The starting design is a 77-residue minibinder that lays its second and fourth helices against a response regulatory domain-containing protein from bacteria of the candidate phyla. All structures and binding outcomes here are predicted by computer, and none has been measured.

Target sequence: MTLDDTTAARSRGAGLVLIADDTFDTRELYAMYLTQHGFAVLTVTDGEAAVETAVESRPDVIVLDFSMPRVDGIVATRRIKEHAQTRHIPVIIFTAFPHQAAQHSALEAGAAVFLTKPCLPEDLEATVRRLLDRRKDGR

Starting binder: SEENVSPEGREAFEKAKEHLESANLAAAFKIAFNSGLSPEDQVAVLEAFLDALEEKKGPIPPAEREFYLSVLRGLNQ

Structure prediction before any mutation:
Amino acid sequence: MTLDDTTAARSRGAGLVLIADDTFDTRELYAMYLTQHGFAVLTVTDGEAAVETAVESRPDVIVLDFSMPRVDGIVATRRIKEHAQTRHIPVIIFTAFPHQAAQHSALEAGAAVFLTKPCLPEDLEATVRRLLDRRKDGR
Amino acid sequence: SEENVSPEGREAFEKAKEHLESANLAAAFKIAFNSGLSPEDQVAVLEAFLDALEEKKGPIPPAEREFYLSVLRGLNQ
């Protein structure tokens, strides 16, 4: 079997999105929605897996649950932003607890966007597309 | 809302109700989505489940209720 650029390009769809969330409903349902709407989606269940998968697969956007066991979304964001191969990838932080301190911590860690979950799936999609457009413009 | 479940949707709704005690919204969602029903009937089944769950376990946060319905509607568009 031959791996080539055509296979990689097809596998990304409108963009490759990584979703890290230890809650099945959030992880699976957002992934189903985005896939139906043209994205390729990878899912993982914790922050350590999120960092590892980000390095391996170089997604175009990363969506991280704020509260994950062992490596939470803030720590994962910092690790992604510290790694030369992934620091350019925009990170969306999701939280059920949108305290001002949580938003501050997420932005300090380097997150591009802070969203309260659950959000409407179309709002997540719009955010992902906006971040993808910014990447294309070199922002 | 159970009254909005079509005859075709009755089997799916009865199956979803098996998940009321556990409050397993994801299972009920999957039953509706994978049922083979029309989009309208799938939504009716999920709405009926949500109403039954609220009756049995108390109010569901409106944002959570809307999340499940929005995903189902979006998958059918």

On the binder's helix 2, A26 and K30 rest against target F24, and K30 forms a salt bridge with target E28. Binder F29 meets target L29, and binder F33 meets target M32.

On helix 4, binder F67, Y68 and V71 gather around target L29. F67 also reaches the target's Y30, Y68 hydrogen-bonds to its D25, and V71 touches its P121. Binder E66 and S70 lie against target L120 and P121, respectively. Near the helix's end, binder G74 makes a backbone hydrogen bond to target H37, and L75 covers target M32 and Q36.

Every substitution is in the binder. Each mutant is compared with the parent sequence, the best design up to that point, which changes only when a mutant improves on it.

## Mutant 1

Binder K30 touches target F24 and pairs with E28, while binder E66 lies against target L120. What do K30->V and E66->Y do?

Predicted binding is far weaker, and no reliable bound arrangement emerges. Valine cannot make the salt bridge, and tyrosine may crowd L120, but either substitution could be responsible.

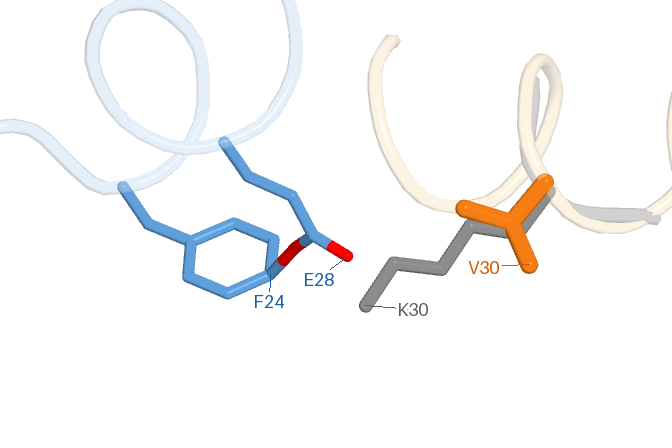
K30->V laid onto the parent's pose near target F24 and E28, with the old side chain gray, the new one orange and target residues blue. Throughout, dashed lines are the polar contacts of just the one model drawn; the text counts only contacts that most of the models share.

## Mutant 2

Binder A26 contacts target F24, and binder A63 grazes target P118. How do A26->R and A63->L fare?

Predicted binding is essentially unchanged. The arginine keeps F24 and forms a salt bridge with target D25, while the leucine settles against P118. These contacts may be too exposed to water to add much.

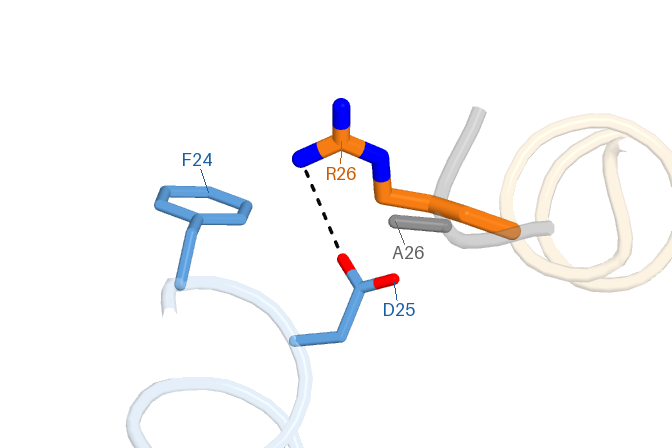
A26->R beside target F24 and D25.

## Mutant 3

Binder F33 rests on target M32, and binder E64 skims target P118. What follows from F33->V and E64->M?

The mutant is a poorer predicted binder. M64 lies against P118, and binder L25 and K30 pick up target D25 and M32, respectively, but V33 has no lasting contact. Valine may be too short, though this pair cannot establish that.

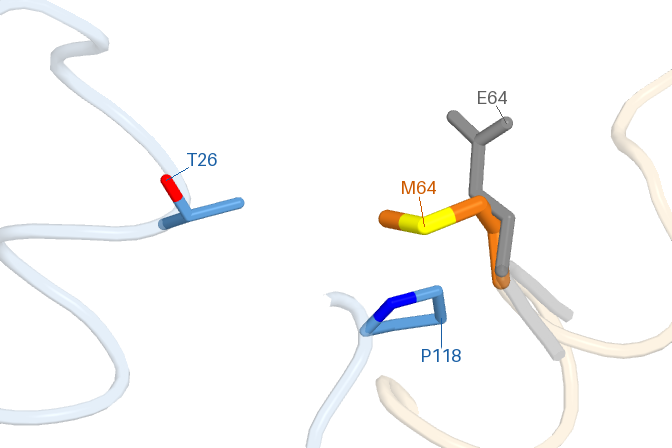
E64->M near target T26 and P118.

## Mutant 4

What does F33->I do alone, replacing the ring that meets target M32?

It is expected to reduce affinity. Isoleucine only brushes M32, and new backbone hydrogen bonds from binder L25 and A26 to target D25 do not compensate. With valine also falling short, the smaller branched side chains seem to lack phenylalanine's reach.

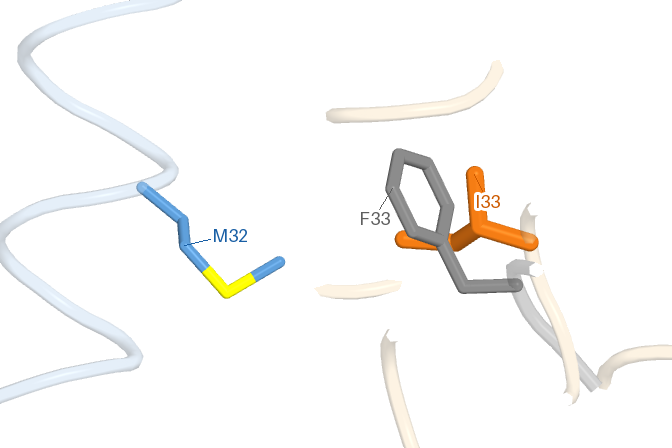
F33->I next to target M32.

## Mutant 5

Binder L25 has no consistent target contact, and binder A26 touches target F24. What is the effect of L25->M and A26->V?

This is a much better predicted binder, and it becomes the parent sequence. V26 nestles among target F24, D25, E28 and L29, while M25 grazes D25. Binder F33 loses its packing against target M32. Valine probably fills space that alanine left empty, although methionine may contribute too.

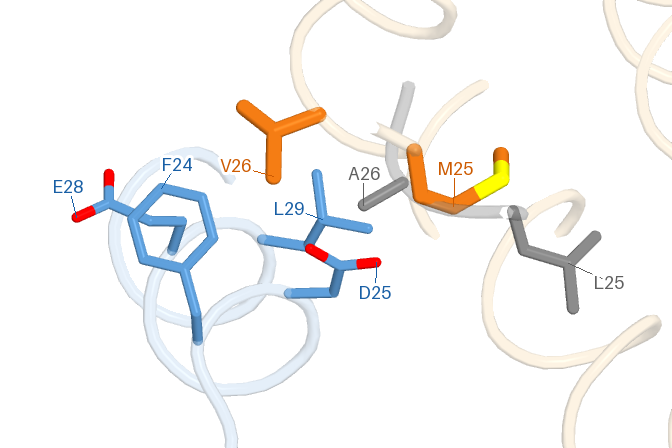
A26->V and L25->M with target F24, D25, E28 and L29.

## Mutant 6

Binder A23 sits in a loop without steady target contact, and V26 meets target F24, D25, E28 and L29. What happens with A23->T and V26->A?

Predicted binding is weaker. T23 stays clear of the target and A26 only skims D25, though binder F33 regains target M32. Since M25 is still present, this supports a role for valine's bulk, with the caveat that threonine could have its own cost.

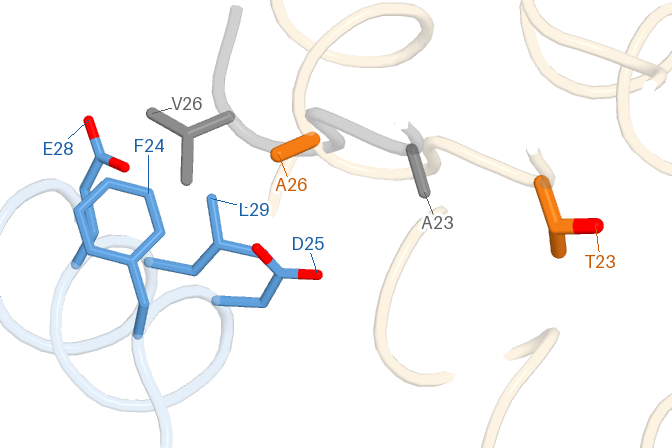
V26->A and A23->T with target F24, D25, E28 and L29.

## Mutant 7

Binder F67 lies against target T26, L29 and Y30. What does adding a hydroxyl through F67->Y do?

The substitution is expected to reduce affinity sharply, and the model finds no dependable placement for the binder. The ring probably occupies a snug, largely nonpolar site with no room or hydrogen-bond partner for the hydroxyl.

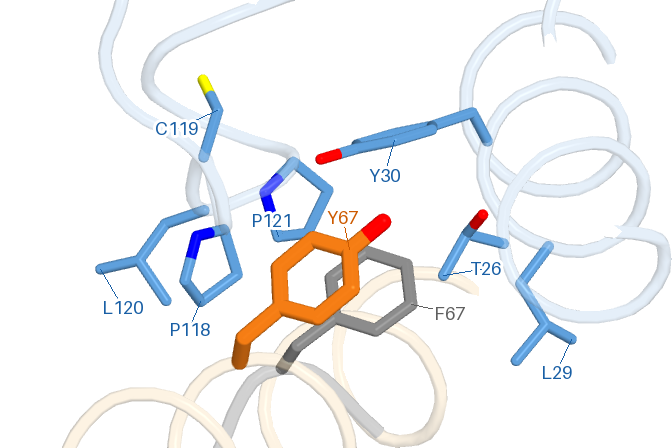
F67->Y laid onto the parent's pose among target T26, L29, Y30 and P118 to P121.

## Mutant 8

Binder M25 brushes target D25, and F67 contacts target T26, L29 and Y30. How does a mutant with M25->A and F67->R compare?

It is a far poorer predicted binder, with no trustworthy complex. Burying arginine's charge would plausibly be costly where even tyrosine is rejected, but shortening M25 may add to the loss.

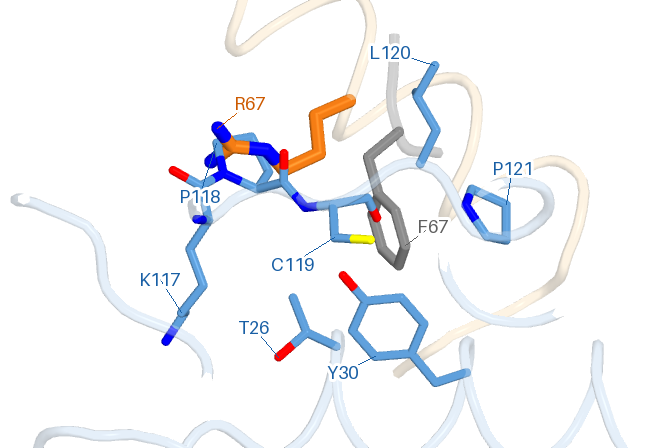
F67->R laid onto the parent's pose near target T26, Y30 and K117 to P121.

## Mutant 9

Binder F29 spans target L29 and M32, while M25 lightly touches target D25. What comes of M25->R and F29->M?

Predicted binding stays about level, so the parent sequence stands. R25 forms a salt bridge with D25, and M29 keeps only L29. A gain may offset a loss, or both positions may simply be tolerant.

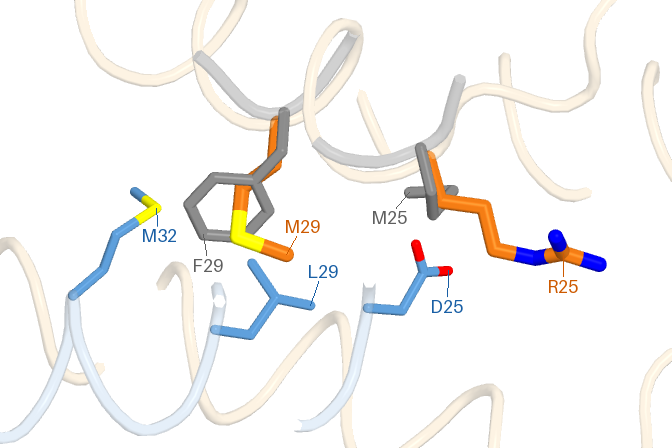
F29->M and M25->R with target D25, L29 and M32.

## Mutant 10

Binder A32, on helix 2, makes no regular contact with the target. What is expected of A32->I?

It is expected to enhance affinity and is carried into the parent sequence. I32 also stays off the target, but binder L75 gains a backbone hydrogen bond to target Q36. The larger side chain may adjust the binder's internal packing and so shift helix 4.

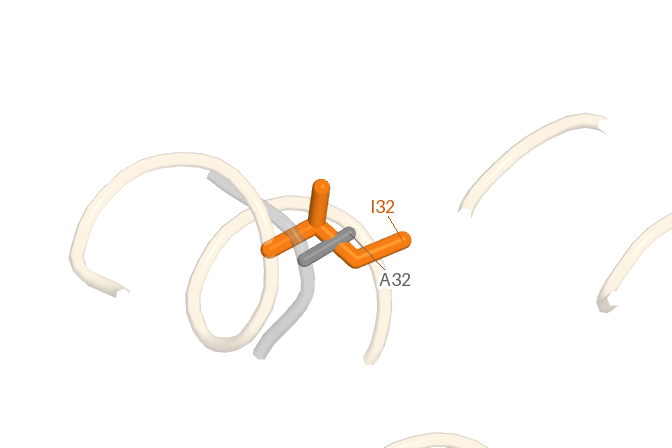
A32->I, with no target residue close enough to be drawn.

## Mutant 11

Binder F29 rests on target L29, and F33 now skims target Q36. What do F29->L and F33->K bring?

The result is a poorer predicted binder. Both new residues keep the same contacts, and binder S70 gains a hydrogen bond to target E122, so the contacts do not explain the decline. Every mutant that replaces F33 has lost ground, which hints that its ring matters.

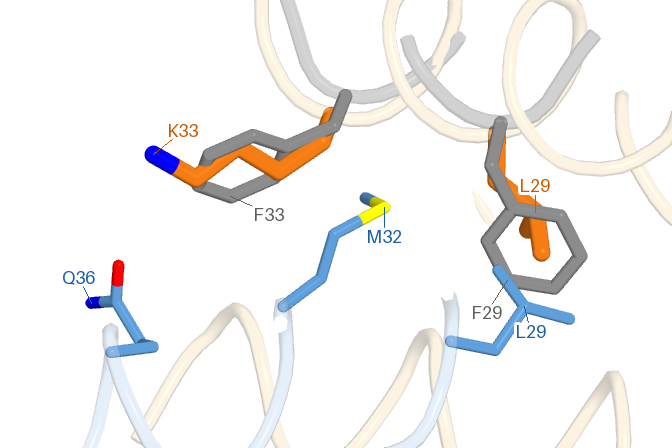
F29->L and F33->K with target L29, M32 and Q36.

## Mutant 12

Binder L75 covers target M32 and Q36, with a backbone hydrogen bond to the latter, and Q77 grazes target H37. What happens with L75->H and Q77->H?

Predicted binding is much weaker, and the binder's position becomes uncertain. A polar ring may be a poor substitute for leucine against methionine, though the two histidines cannot be judged separately.

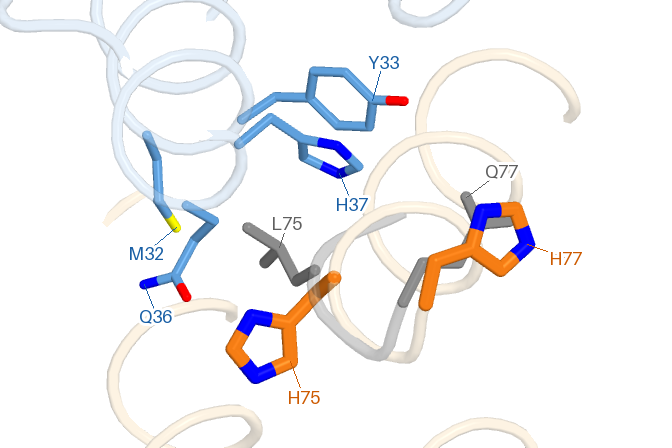
L75->H and Q77->H near target M32, Y33, Q36 and H37.

## Mutant 13

Binder V71 sits between target L29 and P121. How does V71->F change things?

It makes a far poorer predicted binder. F71 keeps both partners and adds target Y30 and Y33, and binder L75 also reaches Y33. However, binder F67 slips from target L29 and P121 toward P118, and binder S70 loses P121. The large ring appears to push its neighbors out of place.

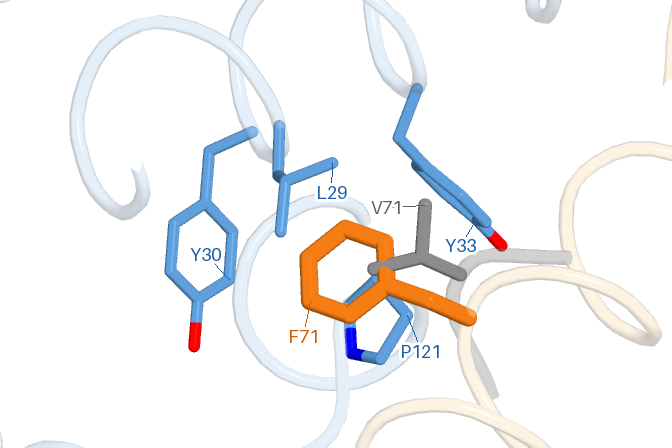
V71->F among target L29, Y30, Y33 and P121.

## Mutant 14

Binder K30 now just brushes target M32, and E66 does the same with target L120. What is the outcome of K30->E and E66->V?

Predicted binding hardly moves, and neither substitution is kept. E30 lies against M32, V66 still skims L120, and binder F67 picks up target P118. A positive charge at position 30 seems dispensable in this parent, perhaps because glutamate's methylene groups can meet M32 as lysine's do.

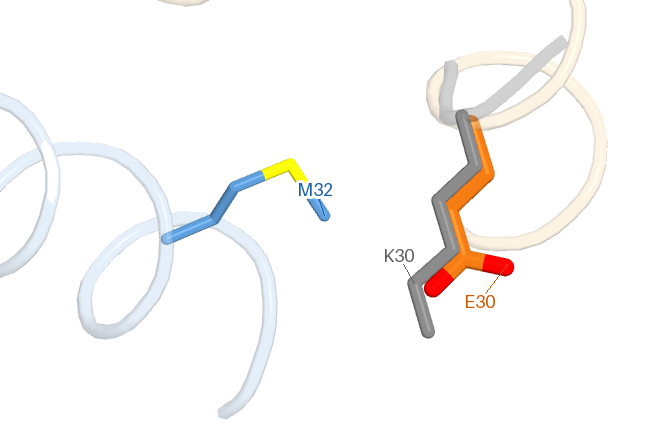
K30->E beside target M32.

## Mutant 15

Binder F29 contacts target L29, and binder S70 contacts target P121. Where do F29->H and S70->A lead?

Predicted binding is stronger, and both substitutions join the parent sequence. Each new residue keeps its predecessor's partner, so the contacts give no clear explanation. Alanine favors a helix and may suit proline's nonpolar ring better than serine, while histidine retains a flat ring against L29. Neither can be credited alone.

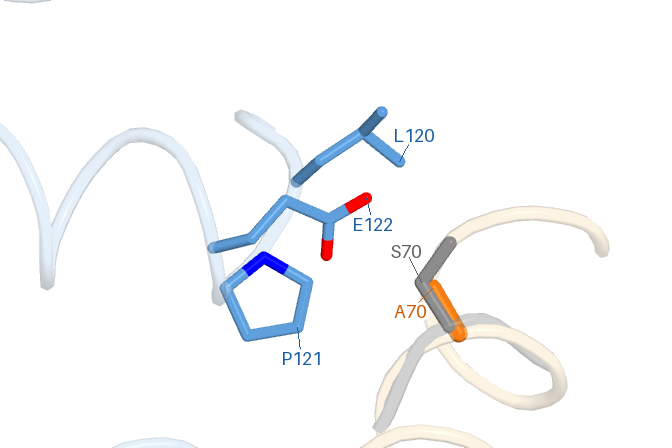
S70->A near target L120, P121 and E122.

## Mutant 16

Binder M25 now rests against target D25, and V71 still meets target L29 and P121. How do M25->Q and V71->F fare in this parent?

Together they are expected to reduce affinity greatly. Q25 only grazes D25 and L29, while F71 again adds target Y30 and Y33. Binder F67 loses L29 and P121, and binder L75 loses its hydrogen bond to target Q36. The resemblance to mutant 13 points to crowding by F71.

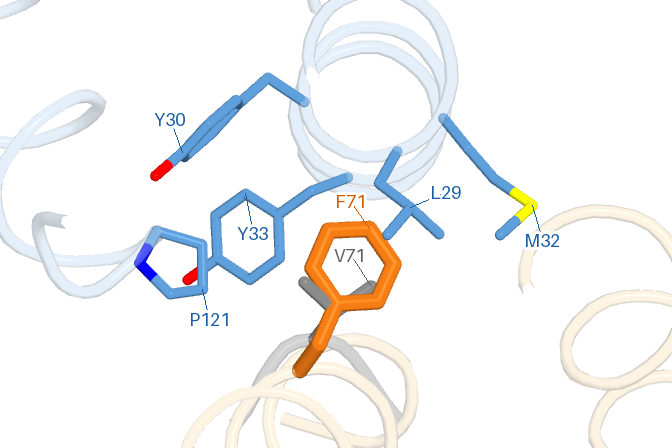
V71->F with target L29, Y30, M32, Y33 and P121.

## Mutant 17

Binder N24, in a loop, skims target F24 and D25, while K30 lies against target M32. What do N24->V and K30->A do?

Predicted binding is far weaker, with no convincing docked structure. Position 30 may need length, since glutamate is tolerated while the valine and alanine mutants are not. Each carries a second substitution, however, and here losing asparagine could disturb the loop leading into helix 2.

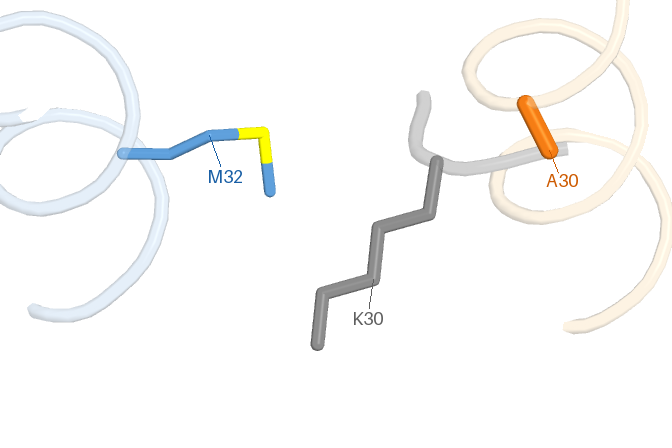
K30->A laid onto the parent's pose beside target M32.

## Mutant 18

Binder L75 packs against target M32 and Q36 and hydrogen-bonds to Q36 through its backbone. What does L75->G do?

The mutant is a much poorer predicted binder. G75 retains only a faint contact with Q36, and binder M25 loses its packing against target D25. Glycine removes the nonpolar cover over M32 and probably loosens the end of the helix as well.

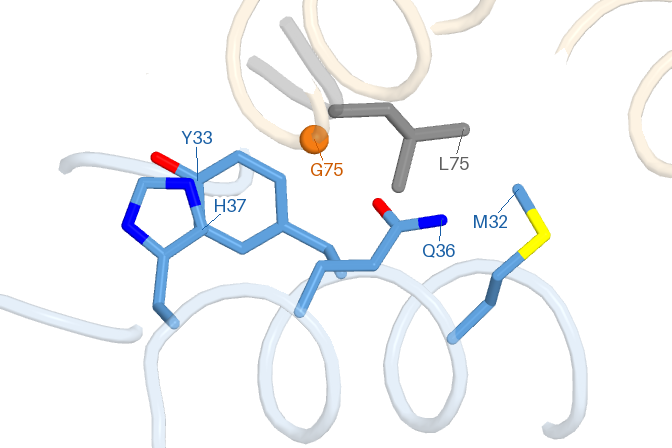
L75->G near target M32, Y33, Q36 and H37.

## What the predictions favor

The best design is mutant 15, which carries L25->M, A26->V, F29->H, A32->I and S70->A. It is a far better predicted binder than the starting design, and its interface is modelled with confidence.

Final binder: SEENVSPEGREAFEKAKEHLESANMVAAHKIIFNSGLSPEDQVAVLEAFLDALEEKKGPIPPAEREFYLAVLRGLNQ

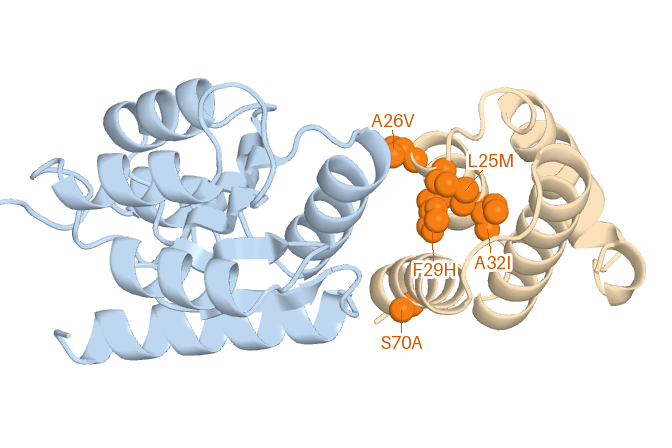
The whole final complex, with the target pale blue, the binder pale orange and side chains that differ from the start as orange spheres.

The predictions favor closely fitted nonpolar side chains around target L29. Binder position 67 is best as phenylalanine, against target L29, Y30 and P121. Position 71 needs something compact like valine between L29 and P121, and valine also suits position 26, among target F24, E28 and L29. At position 75, leucine covers target M32 and Q36. Binder Y68 and the backbone hydrogen bond from G74 to target H37 persist, though neither residue is varied.

Around this core, the predictions favor phenylalanine at binder position 33, isoleucine at 32 despite its lack of target contact, and H29 together with A70. A long side chain at 30 appears useful, with either charge tolerated. Methionine serves at 25, although mutants with a salt bridge to target D25 from position 25 or 26 show no net predicted gain.

The changes to avoid are a hydroxyl or charge at binder position 67, a large ring at 71, a smaller side chain at 26 or 33, and the loss of leucine at 75. Extra contacts are unlikely to help if they displace the residues already fitted around target L29.